Editing a minibinder against a putative quinol monooxygenase

The target is a putative quinol monooxygenase from Actinomycetes.

Target sequence: MILITKFHARSNEAAAELRRRLLTTAASVPAETGNLGYEVCELEGRPEILYVVESWQTAVDAAGHVRRMEESGAIAGVLPLLAEPLSTTTLDTIPGERSS

Starting binder sequence: QNKKEKLSEEEKEELRQFIQLLQMFFQSFMRQLEEMVDRLEEQIKELGPDEDEKKKKRLLKIVEIMEMFAIRMRFPFWNFIVILLQLLQ

A model of the two together, with the target as the first chain:
């Protein structure tokens, strides 16, 4: 399961704070059950627009992460920094044949 | 006269209280959902091997659906809070 979330910061100062918060999260997420990747990215030419690309083994694992972010207050700290509502895309990987 | 979308300080305080109430209510709802998931997971652990395999598969599917619902419900709620927070700006 892949989650892609757009964080559009309301100002350059908010963007800097978002980067700090998201990078702090990115440092701890690899230890979480089922995490396969967690990348904090900025839009080319638009550094106030950040994308987080997450990969999880299962929907249950992704939900656990989201719950922990809410319970820790991490979500509450991010919402005032935004210029617009979050945009989230959820993707499932299409299974392919793979050689070992 | 210019009509500004800014709230008075009293109106902002009322909105802050409303936002806090909404967040508390949503957290309570999400906690109750988590408790239901925990109970389903406990039932799965208590199932015997052969006779209960079909029931175990159904319960695991329900857990998956409930967790997916939890993910999908959080984002609209947070986005509603973002819209409300913009009125405090």
């Amino acid at each position: 399961m892949i989650l892609i979330t757009k964080f559009h910061a309301r100002s350059n100062e908010a963007a800097a704070e978002l980067r700090r918060r998201l990078l702090t999260t990115a440092a701890s997420v690899p230890a979480e059950t089922g995490n396969l990747g967690y990348e904090v990215c900025e839009l080319e030419g638009r550094p106030e627009i950040l994308y987080v690309v997450e990969s999880w083994q299962t929907a249950v694992d992704a939900a656990g992460h989201v719950r922990r972010m809410e319970e820790s207050g991490a979500i509450a700290g991010v919402l005032p920094l935004l210029a617009e509502p979050l945009s989230t895309t959820t993707l499932d990987t299409i299974p392919g044949e793979r050689s070992s | 006269q210019n009509k500004k979308e800014k709230l008075s300080e009293e109106e902002k305080e009322e909105l802050r209280q409303f936002i806090q109430l909404l967040q508390m209510f949503f957290q309570s709802f999400m906690r109750q959902l988590e408790e239901m998931v925990d109970r389903l997971e406990e039932q799965i652990k208590e199932l015997g091997p052969d006779e209960d395999e079909k029931k175990k598969k159904r319960l695991l599917k329900i857990v998956e659906i409930m967790e997916m619902f939890a993910i999908r419900m959080r984002f609209p709620f947070w986005n509603f809070i973002v819209i409300l927070l913009q009125l405090l700006q």

Every structure and binding outcome here is a computed prediction, with no experimental measurement behind it.

The binder's N79, on its second helix, rests against target P85 and L86 and hydrogen bonds to the L86 backbone. Does N79M make this a better or a worse binder? A far worse one, by prediction. The variant cannot be placed on the target with confidence, so its contacts are unknown. Methionine lacks asparagine's amide, and losing the backbone hydrogen bond is a likely cause. The starting sequence remains the working design.

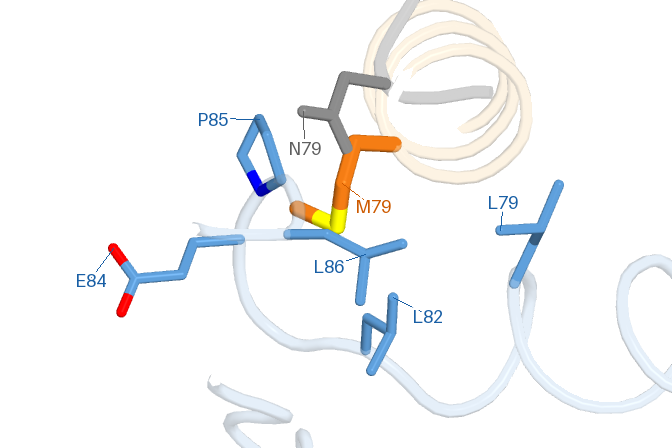
N79M overlaid on the earlier design's pose, with the old side chain gray, the new one orange and target L79, L82, E84, P85 and L86 blue. Dashes in these pictures mark polar contacts in a single prediction; a bond that most other predictions lack is treated as absent in the text.

Near the end of the same helix, binder L85 touches target L79 and P80. How does L85P change binding? It is predicted to erode binding severely, and the edit is dropped. No reliable pose emerges. Proline cannot donate the backbone hydrogen bond a helix needs, so it probably distorts this stretch as well as removing leucine's hydrophobic contact.

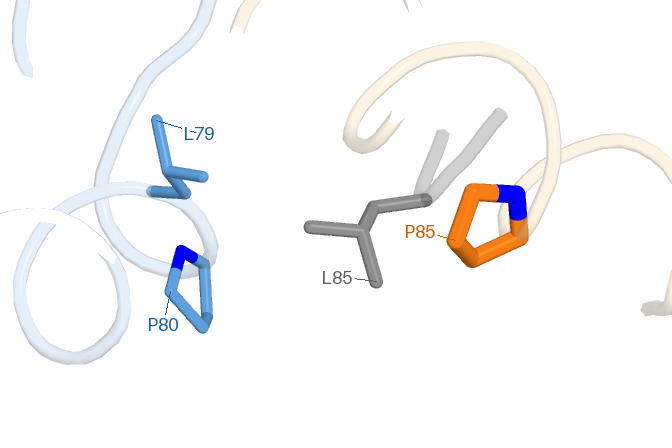
L85P beside target L79 and P80.

Would N79D, replacing the asparagine that meets target P85 and bonds to the L86 backbone, make a weaker binder? Yes, a much weaker one in the prediction, again without a trustworthy pose. Aspartate has nearly the shape of asparagine, but it is charged and cannot donate a hydrogen bond, which suggests that the amide itself matters. N79 stays.

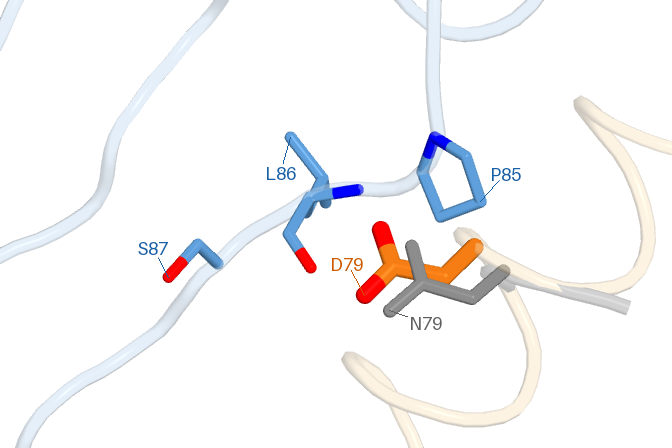
N79D overlaid on the earlier design's pose, with target P85, L86 and S87.

Binder E67, earlier in the second helix, lies against target V60 and A63. Does E67A strengthen or weaken the complex? It greatly strengthens the modelled complex and enters the working design. A67 sits against target A59 and V60, and binder R74 gains contact with target V66. This patch of small nonpolar residues probably suits a methyl group better than a long, charged side chain that prefers water.

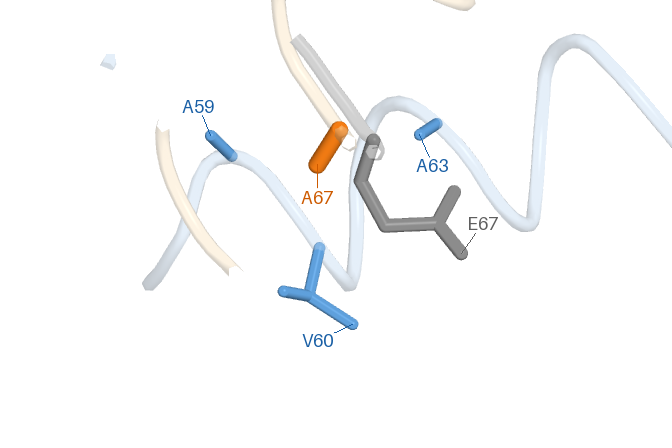
E67A with target A59, V60 and A63.

In the middle of that helix, binder F75 contacts target L86 and T88. How does the F75Y design bind compared with the working design? It is predicted to bind more weakly and is set aside. Tyrosine keeps both contacts and adds target V66, while binder E41 reaches target V60. However, binder I81, V82 and I83 lose their respective contacts with target L79, L82 and P85, and binder E64 nears the like-charged target D92. Accommodating the hydroxyl may unseat the end of the helix.

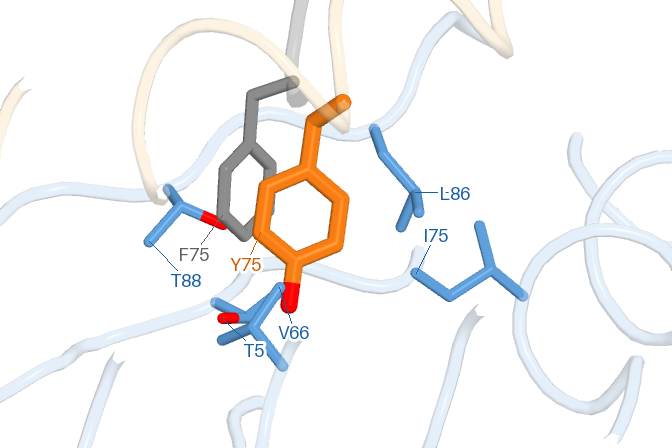
F75Y among target T5, V66, I75, L86 and T88.

Binder I83, on the second helix, leans on target P85. Is the binder better or worse with I83V? Neither; its predicted binding stays comparable, and I83 is retained. The shorter valine only grazes the proline, suggesting that close contact here contributes little.

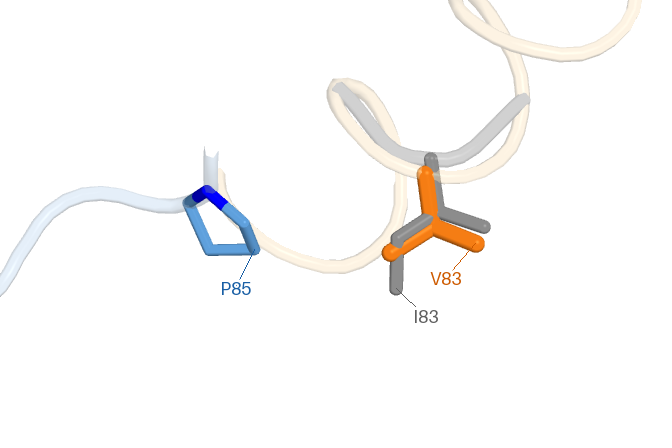
I83V next to target P85.

Binder W78, also on the second helix, nestles among target V66, E70, I75 and L79 and hydrogen bonds to E70. What does W78F do to binding? It leaves predicted binding about as it is, so W78 stays. Phenylalanine loses the hydrogen bond but touches the same residues plus target L86, and binder F75 gains target V66. A nonpolar ring seems to fill this site well enough to do without the bond.

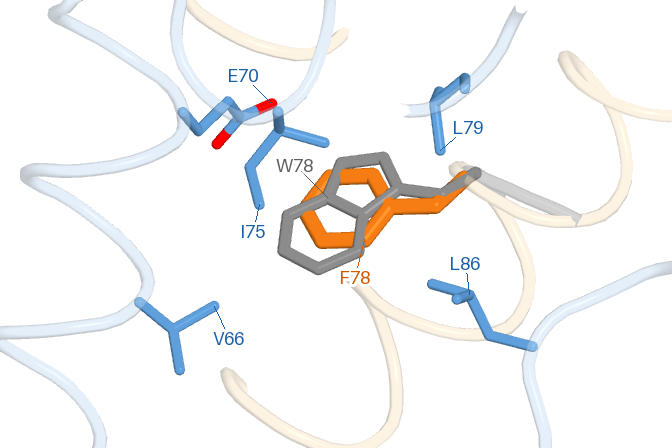
W78F among target V66, E70, I75, L79 and L86.

Does F75H, which replaces the ring lying on target L86 and T88, give a weaker binder? Yes, the prediction is far weaker, and the edit is discarded. Histidine touches T88 and hydrogen bonds to it, but loses L86. The new polar bond apparently cannot repay the loss of hydrophobic contact with the leucine.

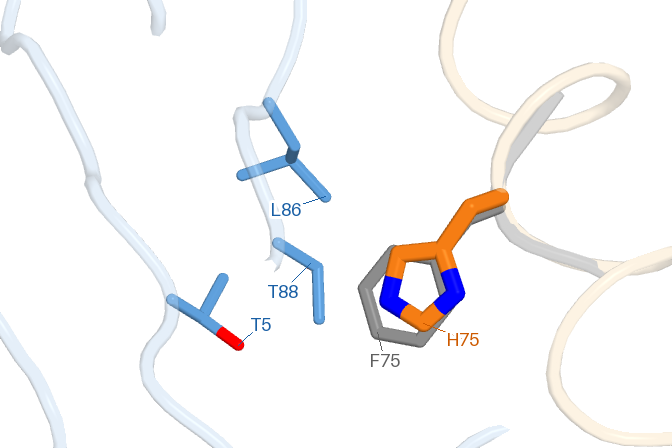
F75H with target T5, L86 and T88.

F75M puts a flexible nonpolar chain in place of that same ring on target L86 and T88. Is the complex strengthened or weakened? It is weakened in the prediction, so F75 stays. Methionine holds only T88, while binder I83 and Q89 lose their packing against target P85 and R10, respectively. Hydrophobicity alone seems insufficient, and phenylalanine's broad, flat shape may be what spans the site.

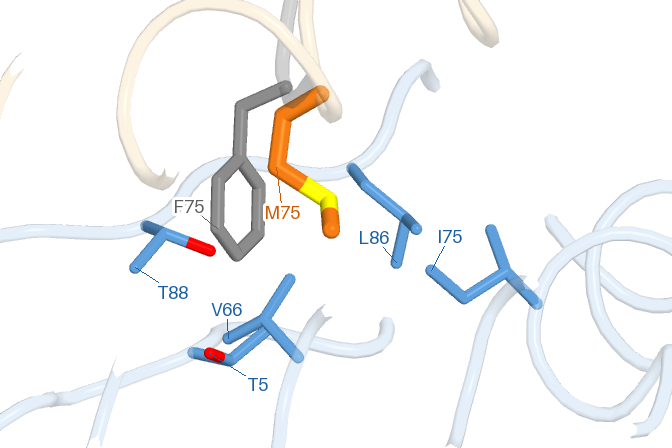
F75M among target T5, V66, I75, L86 and T88.

W78M replaces the tryptophan that contacts target V66, E70, I75 and L79. How does this design compare with the working design? It is expected to bind much more weakly and is not kept. Methionine reaches only E70 and I75, with no hydrogen bond, and the binder shifts. Binder I71 and F75 pick up target V66, but binder E34, N79 and I81 slip off target R67, L86 and L79, respectively. An underfilled site probably disturbs the wider interface.

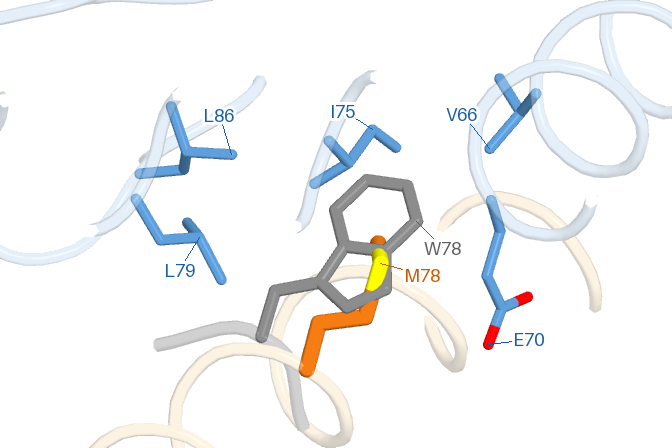
W78M with target V66, E70, I75, L79 and L86.

On the binder's first helix, E34 lies against target R67. Would you expect a better or a worse binder from E34D? A better one, by prediction, and D34 joins A67 in the working design. Aspartate still touches R67, and binder D38 now forms a salt bridge with that arginine. The shorter side chain may allow this pairing, apparently outweighing its own proximity to the negative target E71 and the lost contact between binder R74 and target V66.

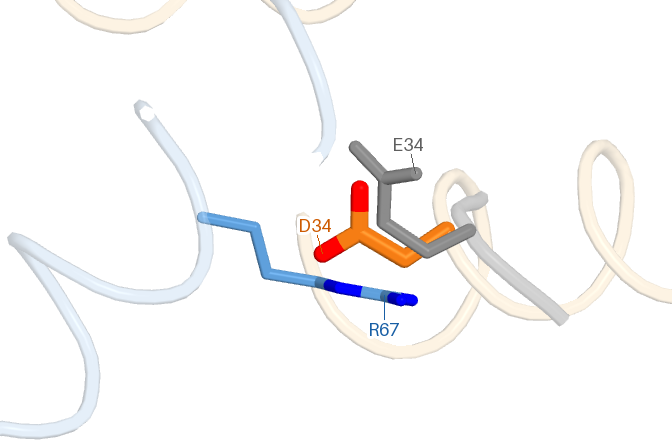
E34D beside target R67.

Binder Q86, late in the second helix, hydrogen bonds to the backbone of target A83. How does Q86L affect binding? Computed binding is essentially unchanged, and Q86 is retained. Leucine rests against A83 without the bond. Either the nonpolar contact compensates, or this peripheral hydrogen bond is worth little.

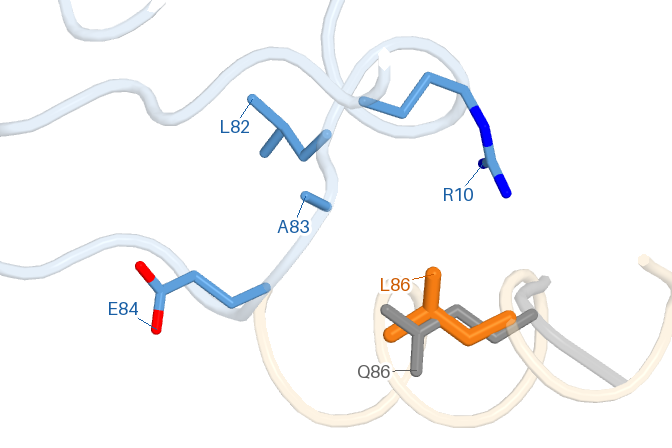
Q86L near target R10, L82, A83 and E84.

Binder E64, on the second helix, only brushes target A59. Does E64S make the binder weaker? Not weaker, just about equivalent in the prediction, so the working design is unchanged. Serine also makes only glancing contact with A59, and neither side chain seems to supply much grip.

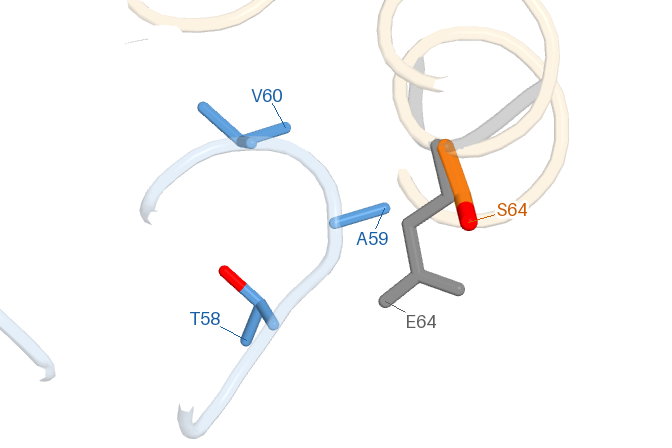
E64S near target T58, A59 and V60.

Further along that helix, binder I71 sits on target A62 and A63. Does I71L strengthen or weaken the complex? It does neither to any clear degree in the model, and I71 stays. Leucine keeps both alanines and adds target V66, while binder A67 loses target A59. These similar hydrophobic side chains appear to trade one contact for another.

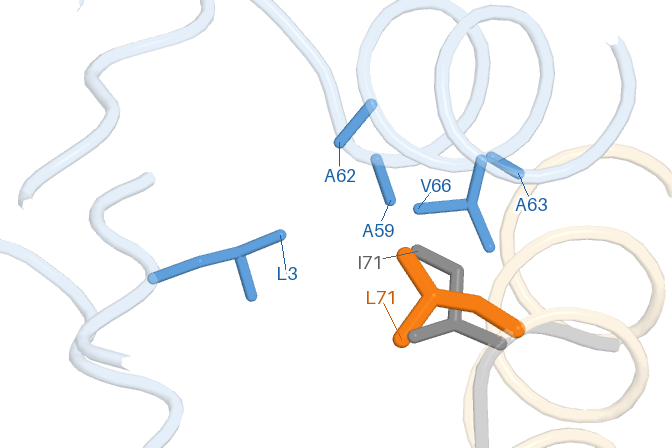
I71L with target L3, A59, A62, A63 and V66.

Binder V63, on the second helix, scarcely reaches target V60. How does the V63R design bind relative to the working design? About equally well, by prediction, so it is not carried forward. Arginine makes fuller contact with V60, binder E64 bonds to the backbone of target A59, and binder V82 meets target E84. Binder R74 loses contact with target R67, however, and the gains and loss may simply balance.

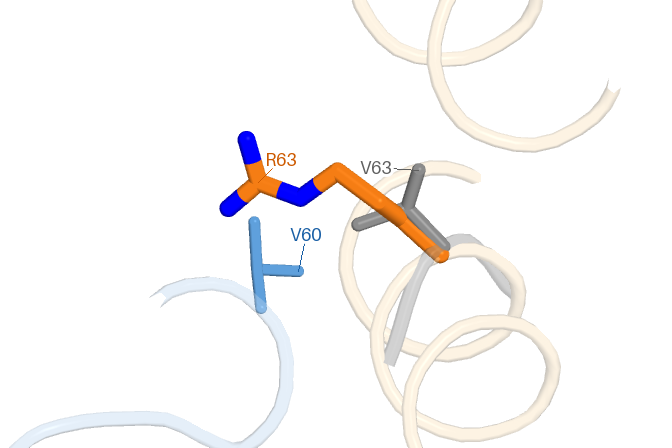
V63R beside target V60.

W78Q puts an amide in place of the ring system held by target V66, E70, I75 and L79. Is the result a better or a worse binder? A far worse one, as computed, and W78 stays. Glutamine touches only I75. Binder D38 loses its salt bridge to target R67, and binder I81 and V82 lose target L79 and L82, respectively. A smaller, polar side chain is probably a poor match for this mostly hydrophobic site.

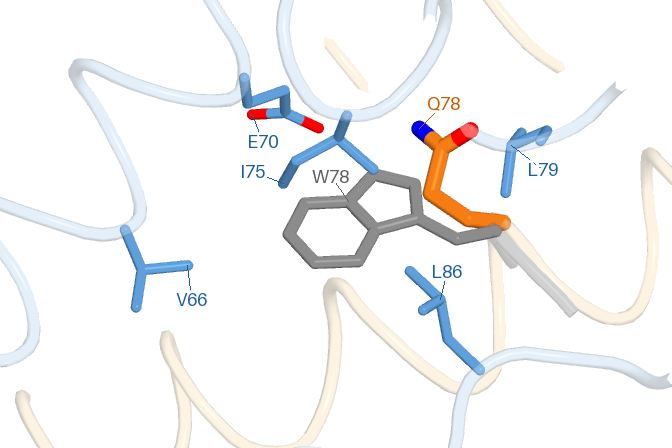
W78Q among target V66, E70, I75, L79 and L86.

Binder D34 touches target R67 and lies near the like-charged target E71. How does D34V change binding? It sharply erodes predicted binding, so D34 is kept. Valine contacts target A63 and R67, binder R74 moves from target R67 to V66, and binder W78 loses V66. An acid beside the target's arginine is probably worth more than relief from repulsion, and valine's branched shape may also sit poorly in the helix.

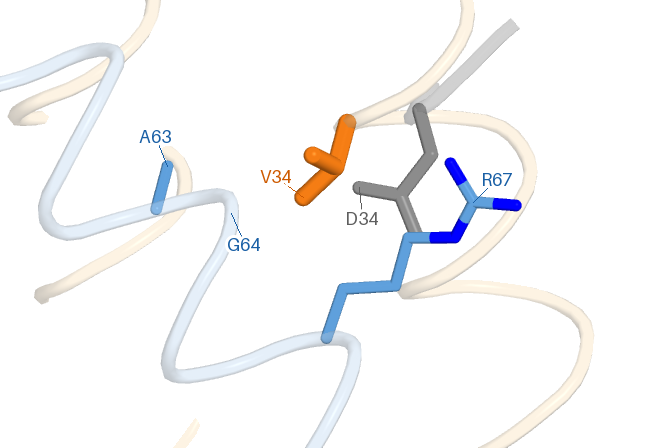
D34V with target A63, G64 and R67.

Binder F26, on the first helix, makes only faint contact with target E70. Might F26R make this a weaker binder? Not weaker; it is predicted to be stronger, and R26 enters the working design. Arginine lies against E70 and forms a salt bridge with it. Binder I71 also gains target V66, though binder E64 approaches the like-charged target D92. The likely benefit is a complementary charge where the nonpolar ring offered the glutamate little.

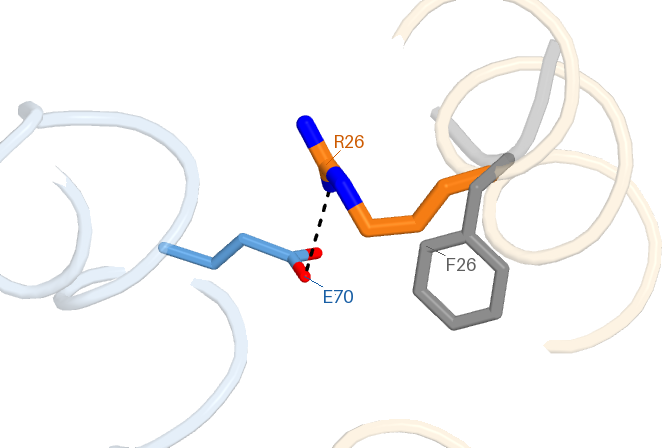
F26R beside target E70.

W78Y exchanges one aromatic residue for another where tryptophan touches target V66, E70, I75 and L79 and bonds to E70. Does it strengthen or weaken the complex? It greatly weakens the modelled complex and is rejected. Tyrosine keeps the hydrogen bond and every contact except V66. Binder R72 gains a hydrogen bond to target T90, and binder D34 now lies near target E70 instead of E71. Methionine and glutamine also lose V66 while phenylalanine keeps it, so that contact may matter, though it does not obviously explain so large a drop.

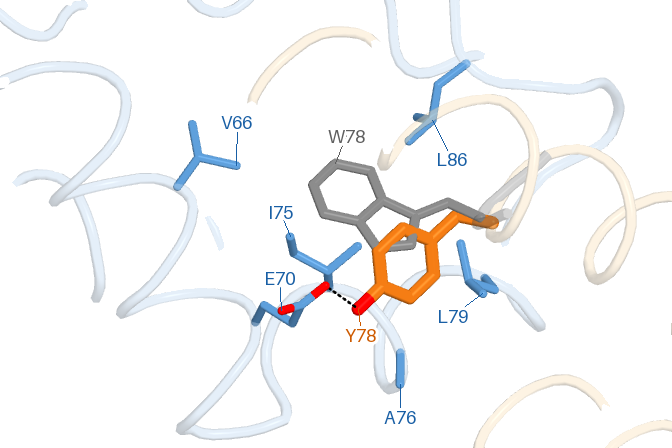
W78Y among target V66, E70, I75, A76, L79 and L86.

Which design comes out best overall? The one carrying E67A, E34D and F26R, which has a confidently modelled interface and is predicted to bind far better than the start.

Final binder sequence: QNKKEKLSEEEKEELRQFIQLLQMFRQSFMRQLDEMVDRLEEQIKELGPDEDEKKKKRLLKIVEIMAMFAIRMRFPFWNFIVILLQLLQ

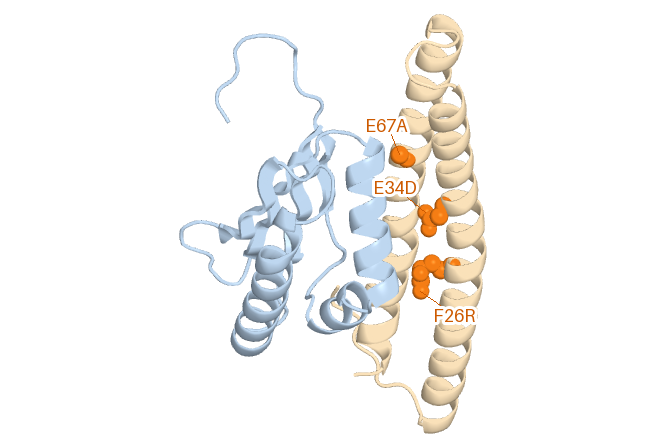
The whole final complex, with the target pale blue, the binder pale orange and the changed side chains R26, D34 and A67 as orange spheres.

What does this target want from a binder? The predictions favor a largely hydrophobic second helix with closely fitted side chains. Binder position 67 does much better with a small alanine than with glutamate against target A59 and V60. Position 75 favors phenylalanine across target L86 and T88, and position 78 favors tryptophan or phenylalanine reaching target V66, I75 and L79. Binder N79 supplies an amide for the backbone of target L86. On the first helix, the predictions favor complementary charges: arginine at 26 for target E70, and aspartates at 34 and 38 for target R67. Binder positions 63, 64, 71, 83 and 86 each tolerate the edit tried, without clear gain.

The predictions argue against proline at binder position 85, methionine or aspartate at 79, and valine at 34. At 75 and 78 they disfavor both flexible chains and the polar rings tried, even when those rings make a hydrogen bond to the target.